# Recognition of a Pandoraea dehydratase by a minibinder

Target, hydroxymyristoyl-ACP dehydratase from Pandoraea: MTHDATAGGARYAVRDVVRSDHGAIPGHFPEQPVVPAVVILERVMSALAAWNAGARVVHIDHAKFMHVLRPDQAFTITLAREDDAHLRFECTDDDGTRVAAGKCIVQGLAL

Starting minibinder, 84 residues: MNLKNENIKVKQIEDNVVEIIAGGKSSTLEFPKDIPLEFMLLEFLEYFAGPNWSRLQVDEKLLERLKKAAGEYAEKLKKVKVLR

Backbone model:
């Protein structure tokens, strides 16, 4: 028996960090390391798969990257399922600042 | 994310906003204003195009910016077509 596995509206949250030794970081901004926006999306997709095995993003309606994420900066990925095929995502740092947000279409939500 | 084998049109619609159109569907990407757009966009183009950069059609002005920032993407950008 689960008592609050999905509090309000089929949501999932996971805390993450992209380490400074991550292989992708130096390739984009060698003088001032930043986490590339596509890496943030890959972490969102990994969070989706951890929440719903076999689920995958098939289309991004929009993605907004509001602030630069640095290596070793912790952030929280929040996923909210709007229906069988639509997913909103949000990434926030520990200060509550929204780093990224978007909406996408997903496939493989075997329900 | 997987785009079909269709041509992929890339348009800059604001200084920090790009629209990507493939298969009749539109994606809007907005990047932080304090980073040159082309640095973040190049990684996204590899993600969207996968192994086939000849599917990309990019605004002429944006393509020139991307070529200036090309780095490791220089050979792939040669395959990209100008969006008319």
């Amino acid at each position: 028996m689960t008592h609050d596995a999905t509090a309000g509206g089929a949501r999932y949250a996971v805390r993450d960090v992209v380490r400074s030794d991550h292989g992708a970081i130096p390739g984009h901004f060698p003088e001032q390391p930043v986490v590339p926006a596509v890496v943030i999306l890959e972490r969102v997709m990994s969070a989706l798969a951890a929440w719903n095995a076999g689920a995958r993003v098939v289309h991004i309606d929009h993605a907004k990257f509001m602030h630069v994420l640095r290596p070793d900066q912790a952030f929280t990925i929040t996923l909210a399922r709007e229906d069988d095929a639509h997913l909103r995502f949000e990434c926030t740092d520990d200060d509550g600042t929204r780093v990224a947000a978007g909406k996408c279409i997903v496939q493989g939500l075997a329900l | 994310m997987n785009l079909k084998n269709e041509n992929i049109k890339v348009k800059q619609i604001e200084d920090n906003v790009v629209e990507i159109i493939a298969g009749g569907k539109s994606s809007t990407l907005e990047f932080p204003k304090d980073i040159p757009l082309e640095f973040m966009l190049l990684e996204f183009l590899e993600y969207f195009a996968g192994p086939n950069w000849s599917r990309l059609q990019v605004d002429e002005k944006l393509l020139e910016r991307l070529k200036k920032a090309a780095g490791e993407y220089a050979e792939k950008l040669k395959k990209v077509k100008v969006l008319r």

The site comprised a target strand, H59 to F65, a nonpolar helical patch (A37, V38, L41, M45) and neighbouring loops. The binder's third strand paired with the target strand, while its following loop and first helix lay over the adjacent surface. Nothing here was measured: all structures and binding effects were computed predictions.

Each variant added mutations to the incumbent, the best binder so far, and was compared with it.

## The paired strand and neighbouring helix

The first variant combined E30K, P32I and Y47H. Binder E30 had paired with the backbone of target A63 and F65 and rested against K64; P32 had touched target F65 and V68, and Y47 target V38. The prediction flagged a possible affinity loss. I32 gained a backbone hydrogen bond to target F65 but left V68, and binder F31 lost target A37. Removing the rigid proline may have unsettled the loop.

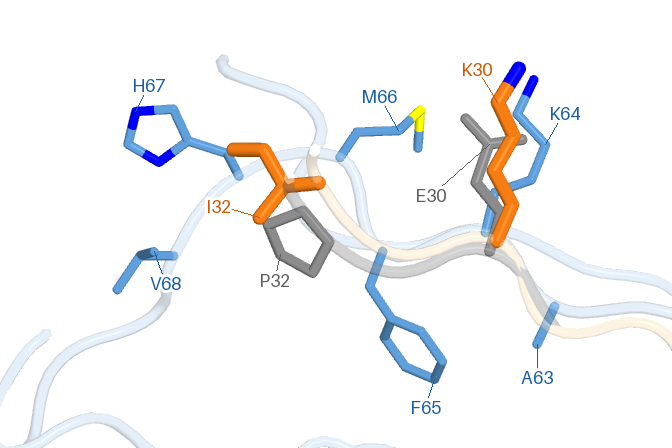
P32I and E30K near target A63 to V68, with old side chains gray, new ones orange and target residues blue. These views use one predicted model apiece and draw its polar contacts as dashes; only those that persist from model to model count as bonds in the text.

Next came S26T, E30V and E43D. Besides the strand pairing at E30, S26 had hydrogen-bonded to target H59, and E43 to target H28. Under this variant, interaction was predicted to be favoured, and it became the incumbent. The backbone bonds persisted, while D43 moved to target V38. Threonine and valine, both β-branched, may have suited the strand, although no mutation was tested alone.

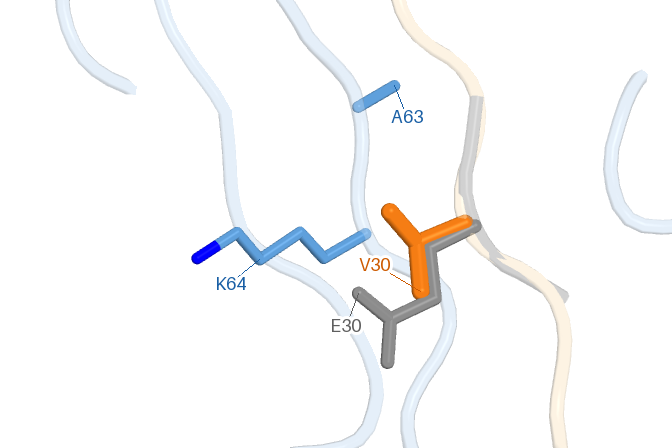
E30V beside target A63 and K64.

V30E and M40D changed residues lying against target K64 and A37, respectively. The pair was evaluated for binding, and the computed call was favourable, so both were carried forward. E30 kept valine's contacts, while D40 added a hydrogen bond to the backbone of target A37. A short carboxylate can accept a bond from an exposed backbone amide, a plausible source of the gain.

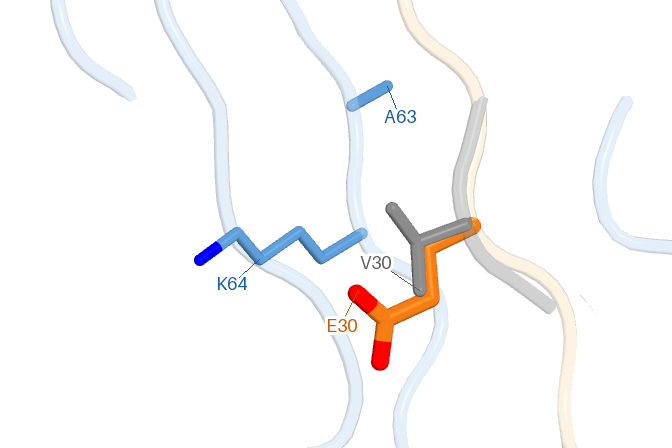
V30E beside target A63 and K64.

S27F, L29R and F39Q followed. S27 had hydrogen-bonded to the backbone of target I60, L29 had grazed target A63, and F39 had covered target P26, F29 and V34. Through these mutations, predicted affinity fell sharply. The binder could not be placed reliably, so no contacts were available to explain the loss.

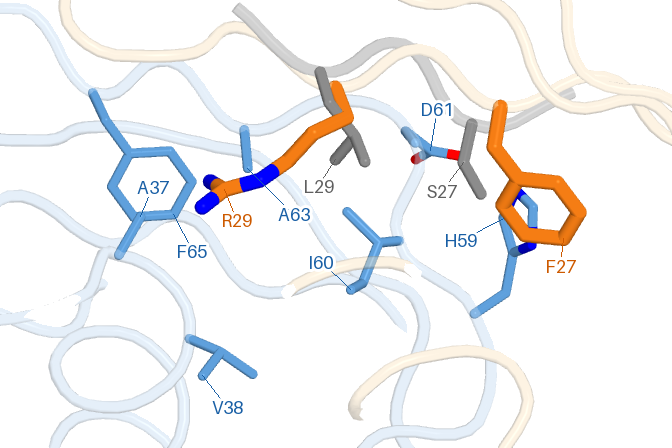
S27F and L29R laid onto the incumbent's pose, near target I60, A63 and F65.

## The helix face and connecting loop

K25S, D40I and Y47L altered K25's contact with target H59, D40's bond to target A37, and Y47's seat on target L41, M45 and I60. If they were introduced, binding was expected to weaken greatly. All three replacements only brushed the target, suggesting that both packing and a polar anchor had been sacrificed.

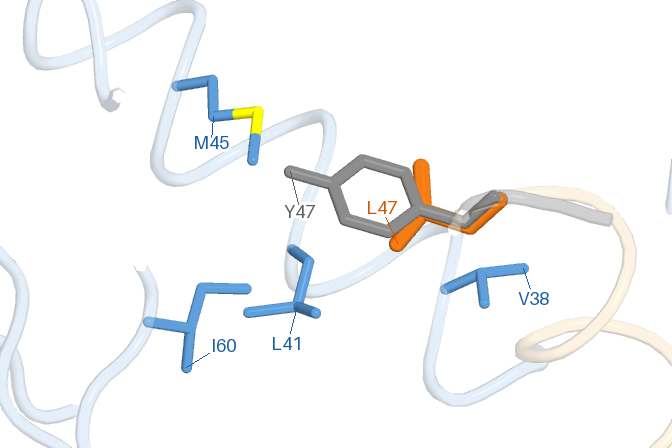
Y47L near target V38, L41, M45 and I60.

Before D34E, I35V and F39Y, binder D34 had grazed target V68, I35 had pressed against it, and F39 had covered the target loop around F29. After the mutations, the binder showed predicted parity with the incumbent, which was retained. E34 reached target V68 and Y39 hydrogen-bonded to the backbone of target V34, perhaps offsetting the looser fit of V35.

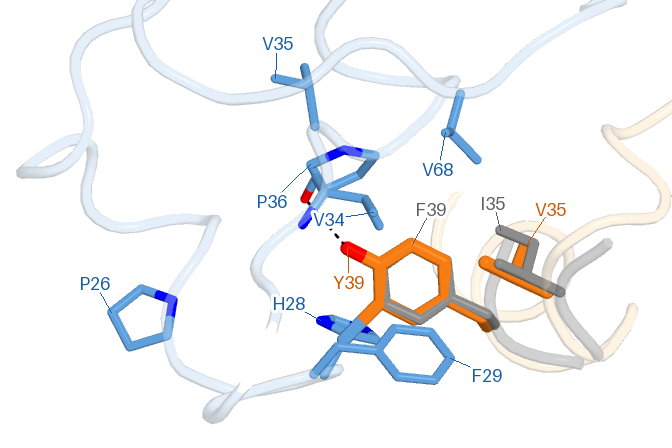
F39Y and I35V near target H28, F29, V34 and V68.

E30K, P32G and D43A replaced side chains touching target K64, F65 with V68, and V38, respectively. The calculation flagged a possible loss of affinity. G32 formed a backbone bond to target F65 but lacked proline's packing, and A43 made only glancing contact. Reduced packing and a more flexible loop may have been responsible.

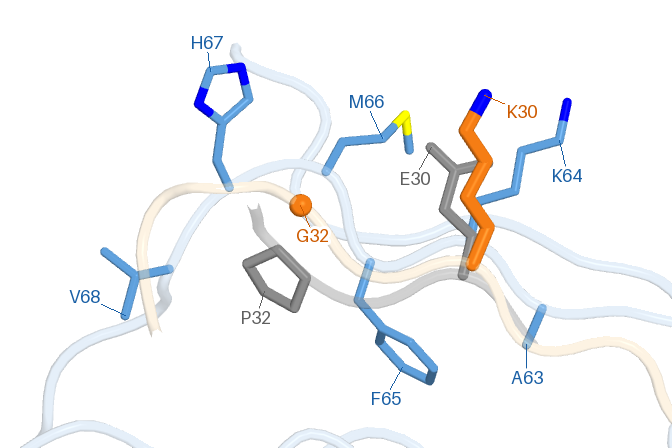
E30K and P32G along target A63 to V68.

Among E38D, D40Q and D59E, only position 40 had a steady partner, target A37. Under this variant, the modelled interaction was strongly disfavoured. Q40 lost the hydrogen bond and scarcely reached the target, while the other two positions still had no lasting contact. This implicated D40Q, without excluding indirect effects from the others.

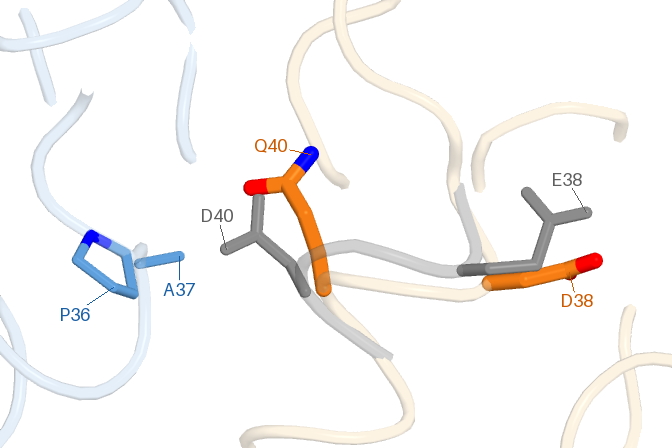
D40Q and E38D with target P36 and A37.

F39M and Y47F changed the rings facing the target's F29 loop and L41 patch. On evaluation, the computed call was neutral, and the incumbent stayed. M39 kept only target F29, while F47 retained target L41, M45 and I60 and added V38. The tyrosine hydroxyl appeared dispensable in this setting.

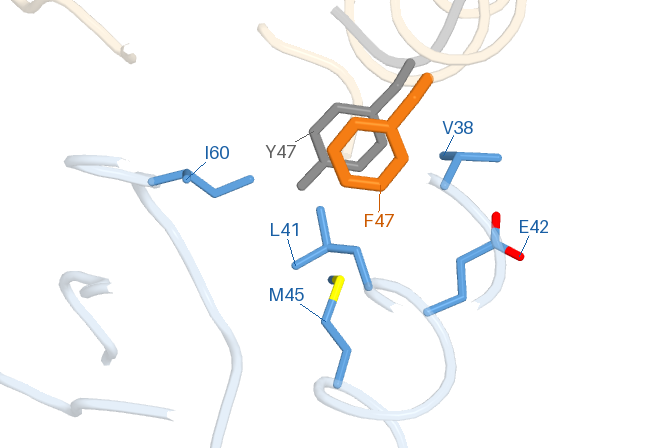
Y47F among target V38, L41, M45 and I60.

## The nonpolar surface around target F65

T28E, L29I and F44D came next. T28 had paired with target D61 and A63, L29 had skimmed target A63, and F44 had nestled among target A37, V38, L41 and F65. With the binder so modified, predicted affinity fell. I29 reached target F65, but D44 kept only target V38, hydrogen-bonding to its backbone. That bond probably could not replace the ring's broad hydrophobic contact.

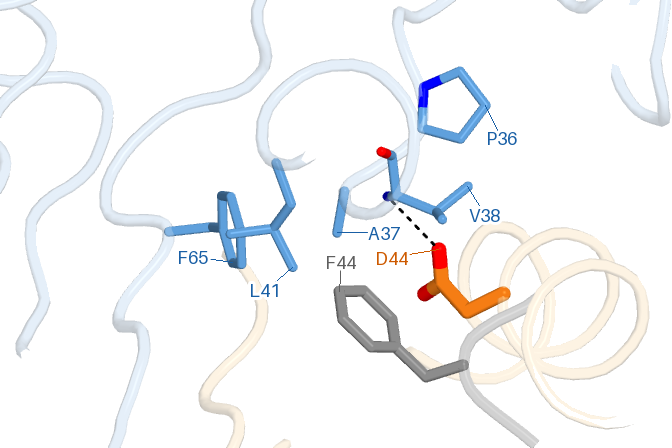
F44D among target A37, V38, L41 and F65.

L29I, F31Y and Y47F affected L29's light contact with target A63, F31's packing against target A37 and F65, and Y47's hold on the target's L41 patch. If these were introduced, binding was expected to weaken. I29 met target F65 and Y31 preserved the old contacts, but F47 held only target M45. Its different fit here suggested that packing depended on the neighbouring residues.

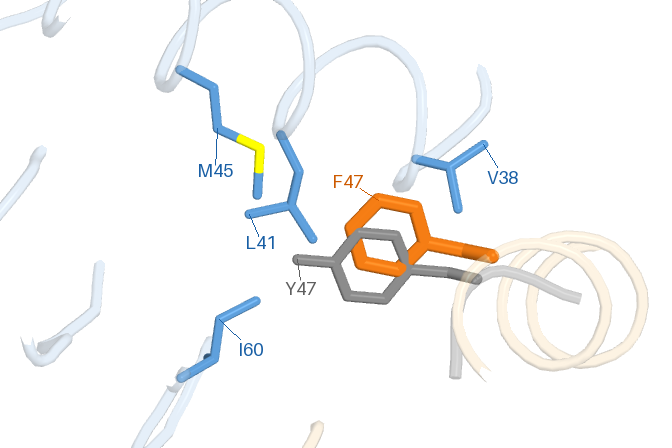
Y47F with target V38, L41, M45 and I60.

E30M and F31M replaced the glutamate beside target K64 and the ring against target A37 and F65. Afterwards, predicted affinity was about level with the incumbent's, and neither was kept. M30 added target M66, possibly compensating for M31, which merely brushed target F65.

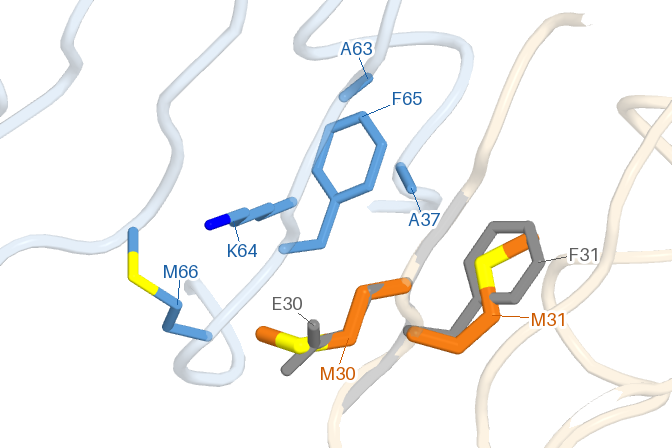
E30M and F31M near target A37, K64, F65 and M66.

L29Y, E30R and F44Y changed residues facing target A63, K64 and the A37–V38–L41–F65 cluster, respectively. The prediction flagged a possible large affinity loss. Y29 settled against target I60 and A63, and R30 preserved the pairing, but Y44 only grazed target V38. The added hydroxyl, or crowding by Y29, may have displaced that ring.

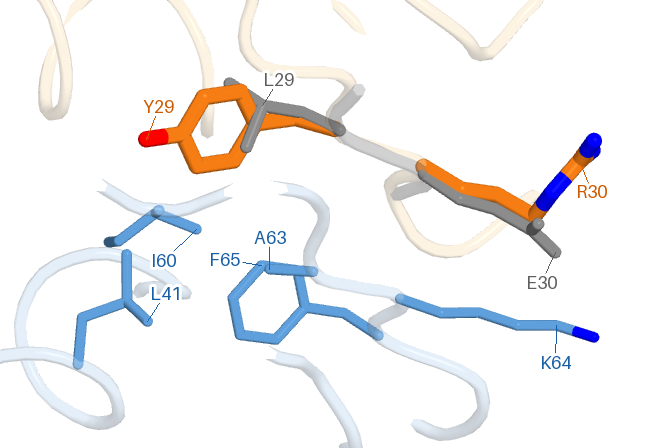
E30R and L29Y near target I60, A63, K64 and F65.

E30F, F39W and F44K altered contacts with the target's strand, its F29 loop and that same cluster. Under this variant, interaction was predicted to be heavily disfavoured. The binder shifted: F30 stayed paired, W39 moved to target V68, and K44 found no stable partner. A charge at 44 probably suited the nonpolar surface poorly.

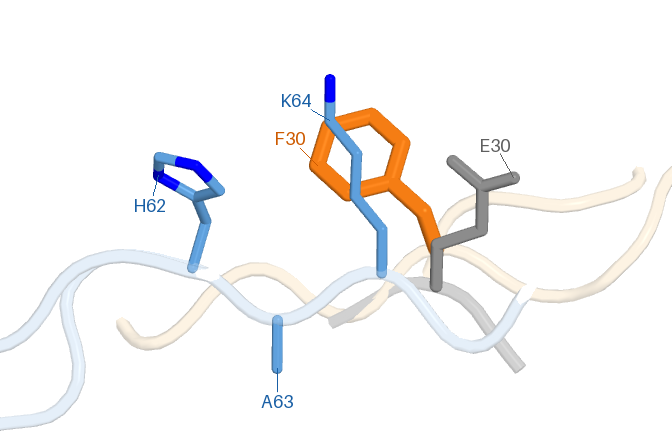
E30F beside target H62, A63 and K64.

L29F, F31E and D40V replaced the leucine near target A63, the ring on target A37 and F65, and the aspartate bonded to target A37. The computed call on binding was strongly unfavourable. F29 met target I60 and A63, but E31 left target A37 and V40 hardly touched it. Losing the hydrogen bond at 40 was again a likely contributor.

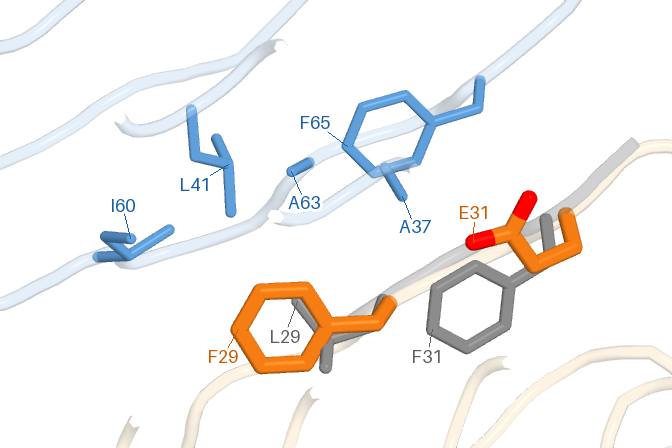
F31E and L29F near target A37, I60, A63 and F65.

## Strand side chains and the loop at target F29

E30V and F39R changed the residues against target K64 and target P26, F29 and V34. Through these mutations, predicted affinity held roughly steady, leaving the incumbent in place. V30 kept the pairing, R39 touched only target H28, and binder F31 lost its packing. The contacts did not explain this tolerance.

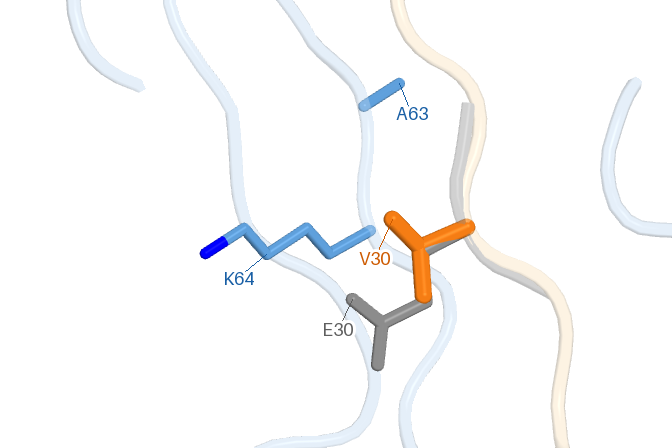
E30V next to target A63 and K64.

T28S and E30D altered residues paired with target D61, A63 and F65. If both were introduced, binding was expected to stay about the same, and they were not adopted. The pairing survived and S28 added target H62, consistent with recognition here resting mainly on the backbone.

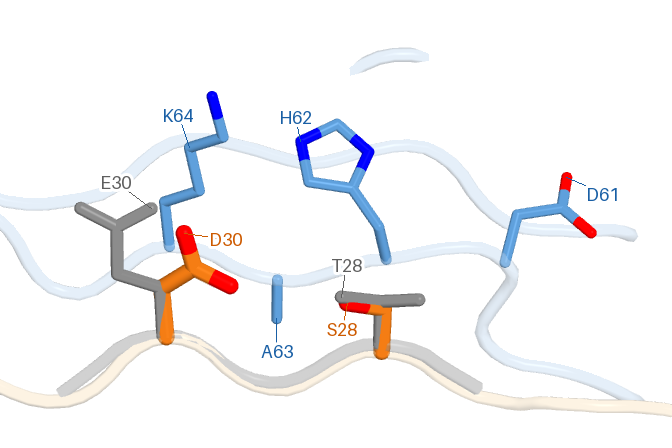
E30D and T28S along target D61 to K64.

## The interface as a whole

The best design came from the third variant and differed from the start by S26T, M40D and E43D, position 30 having returned to glutamate. It was predicted to bind better than the starting design, with a confidently modelled interface.

Final sequence: MNLKNENIKVKQIEDNVVEIIAGGKTSTLEFPKDIPLEFDLLDFLEYFAGPNWSRLQVDEKLLERLKKAAGEYAEKLKKVKVLR

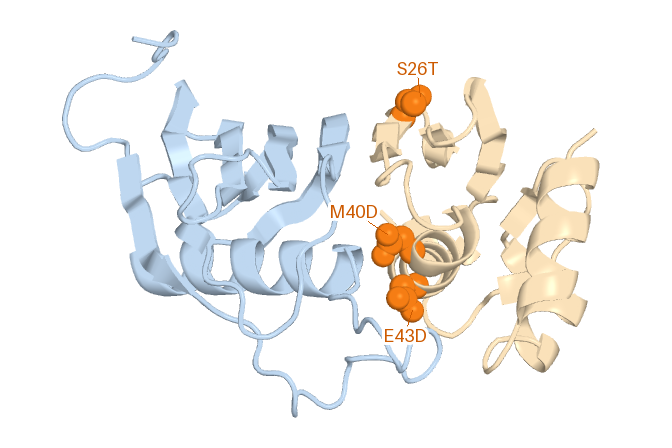
The final complex, with the target pale blue, the binder pale orange and side chains differing from the start as orange spheres.

The predictions favoured a binder strand, positions 26 to 30, hydrogen-bonded along target H59 to F65. Its side chains had some latitude: threonine or serine served at 28, and glutamate, valine, methionine or aspartate at 30. On the helix, position 39 likewise accepted tyrosine, methionine or arginine in neutral combinations.

Preferences appeared narrower elsewhere in the binder: proline at 32 against target F65 and V68, aspartate at 40 bonded to the backbone of target A37, phenylalanine at 44 in the nonpolar cluster, and a large aromatic ring at 47 over target L41, M45 and I60. The predictions argued against replacing P32 or D40, adding charge or polarity at 44, or shrinking 47, and every variant that altered L29 also lost ground. Because mutations always came in groups, each of these preferences remained an inference.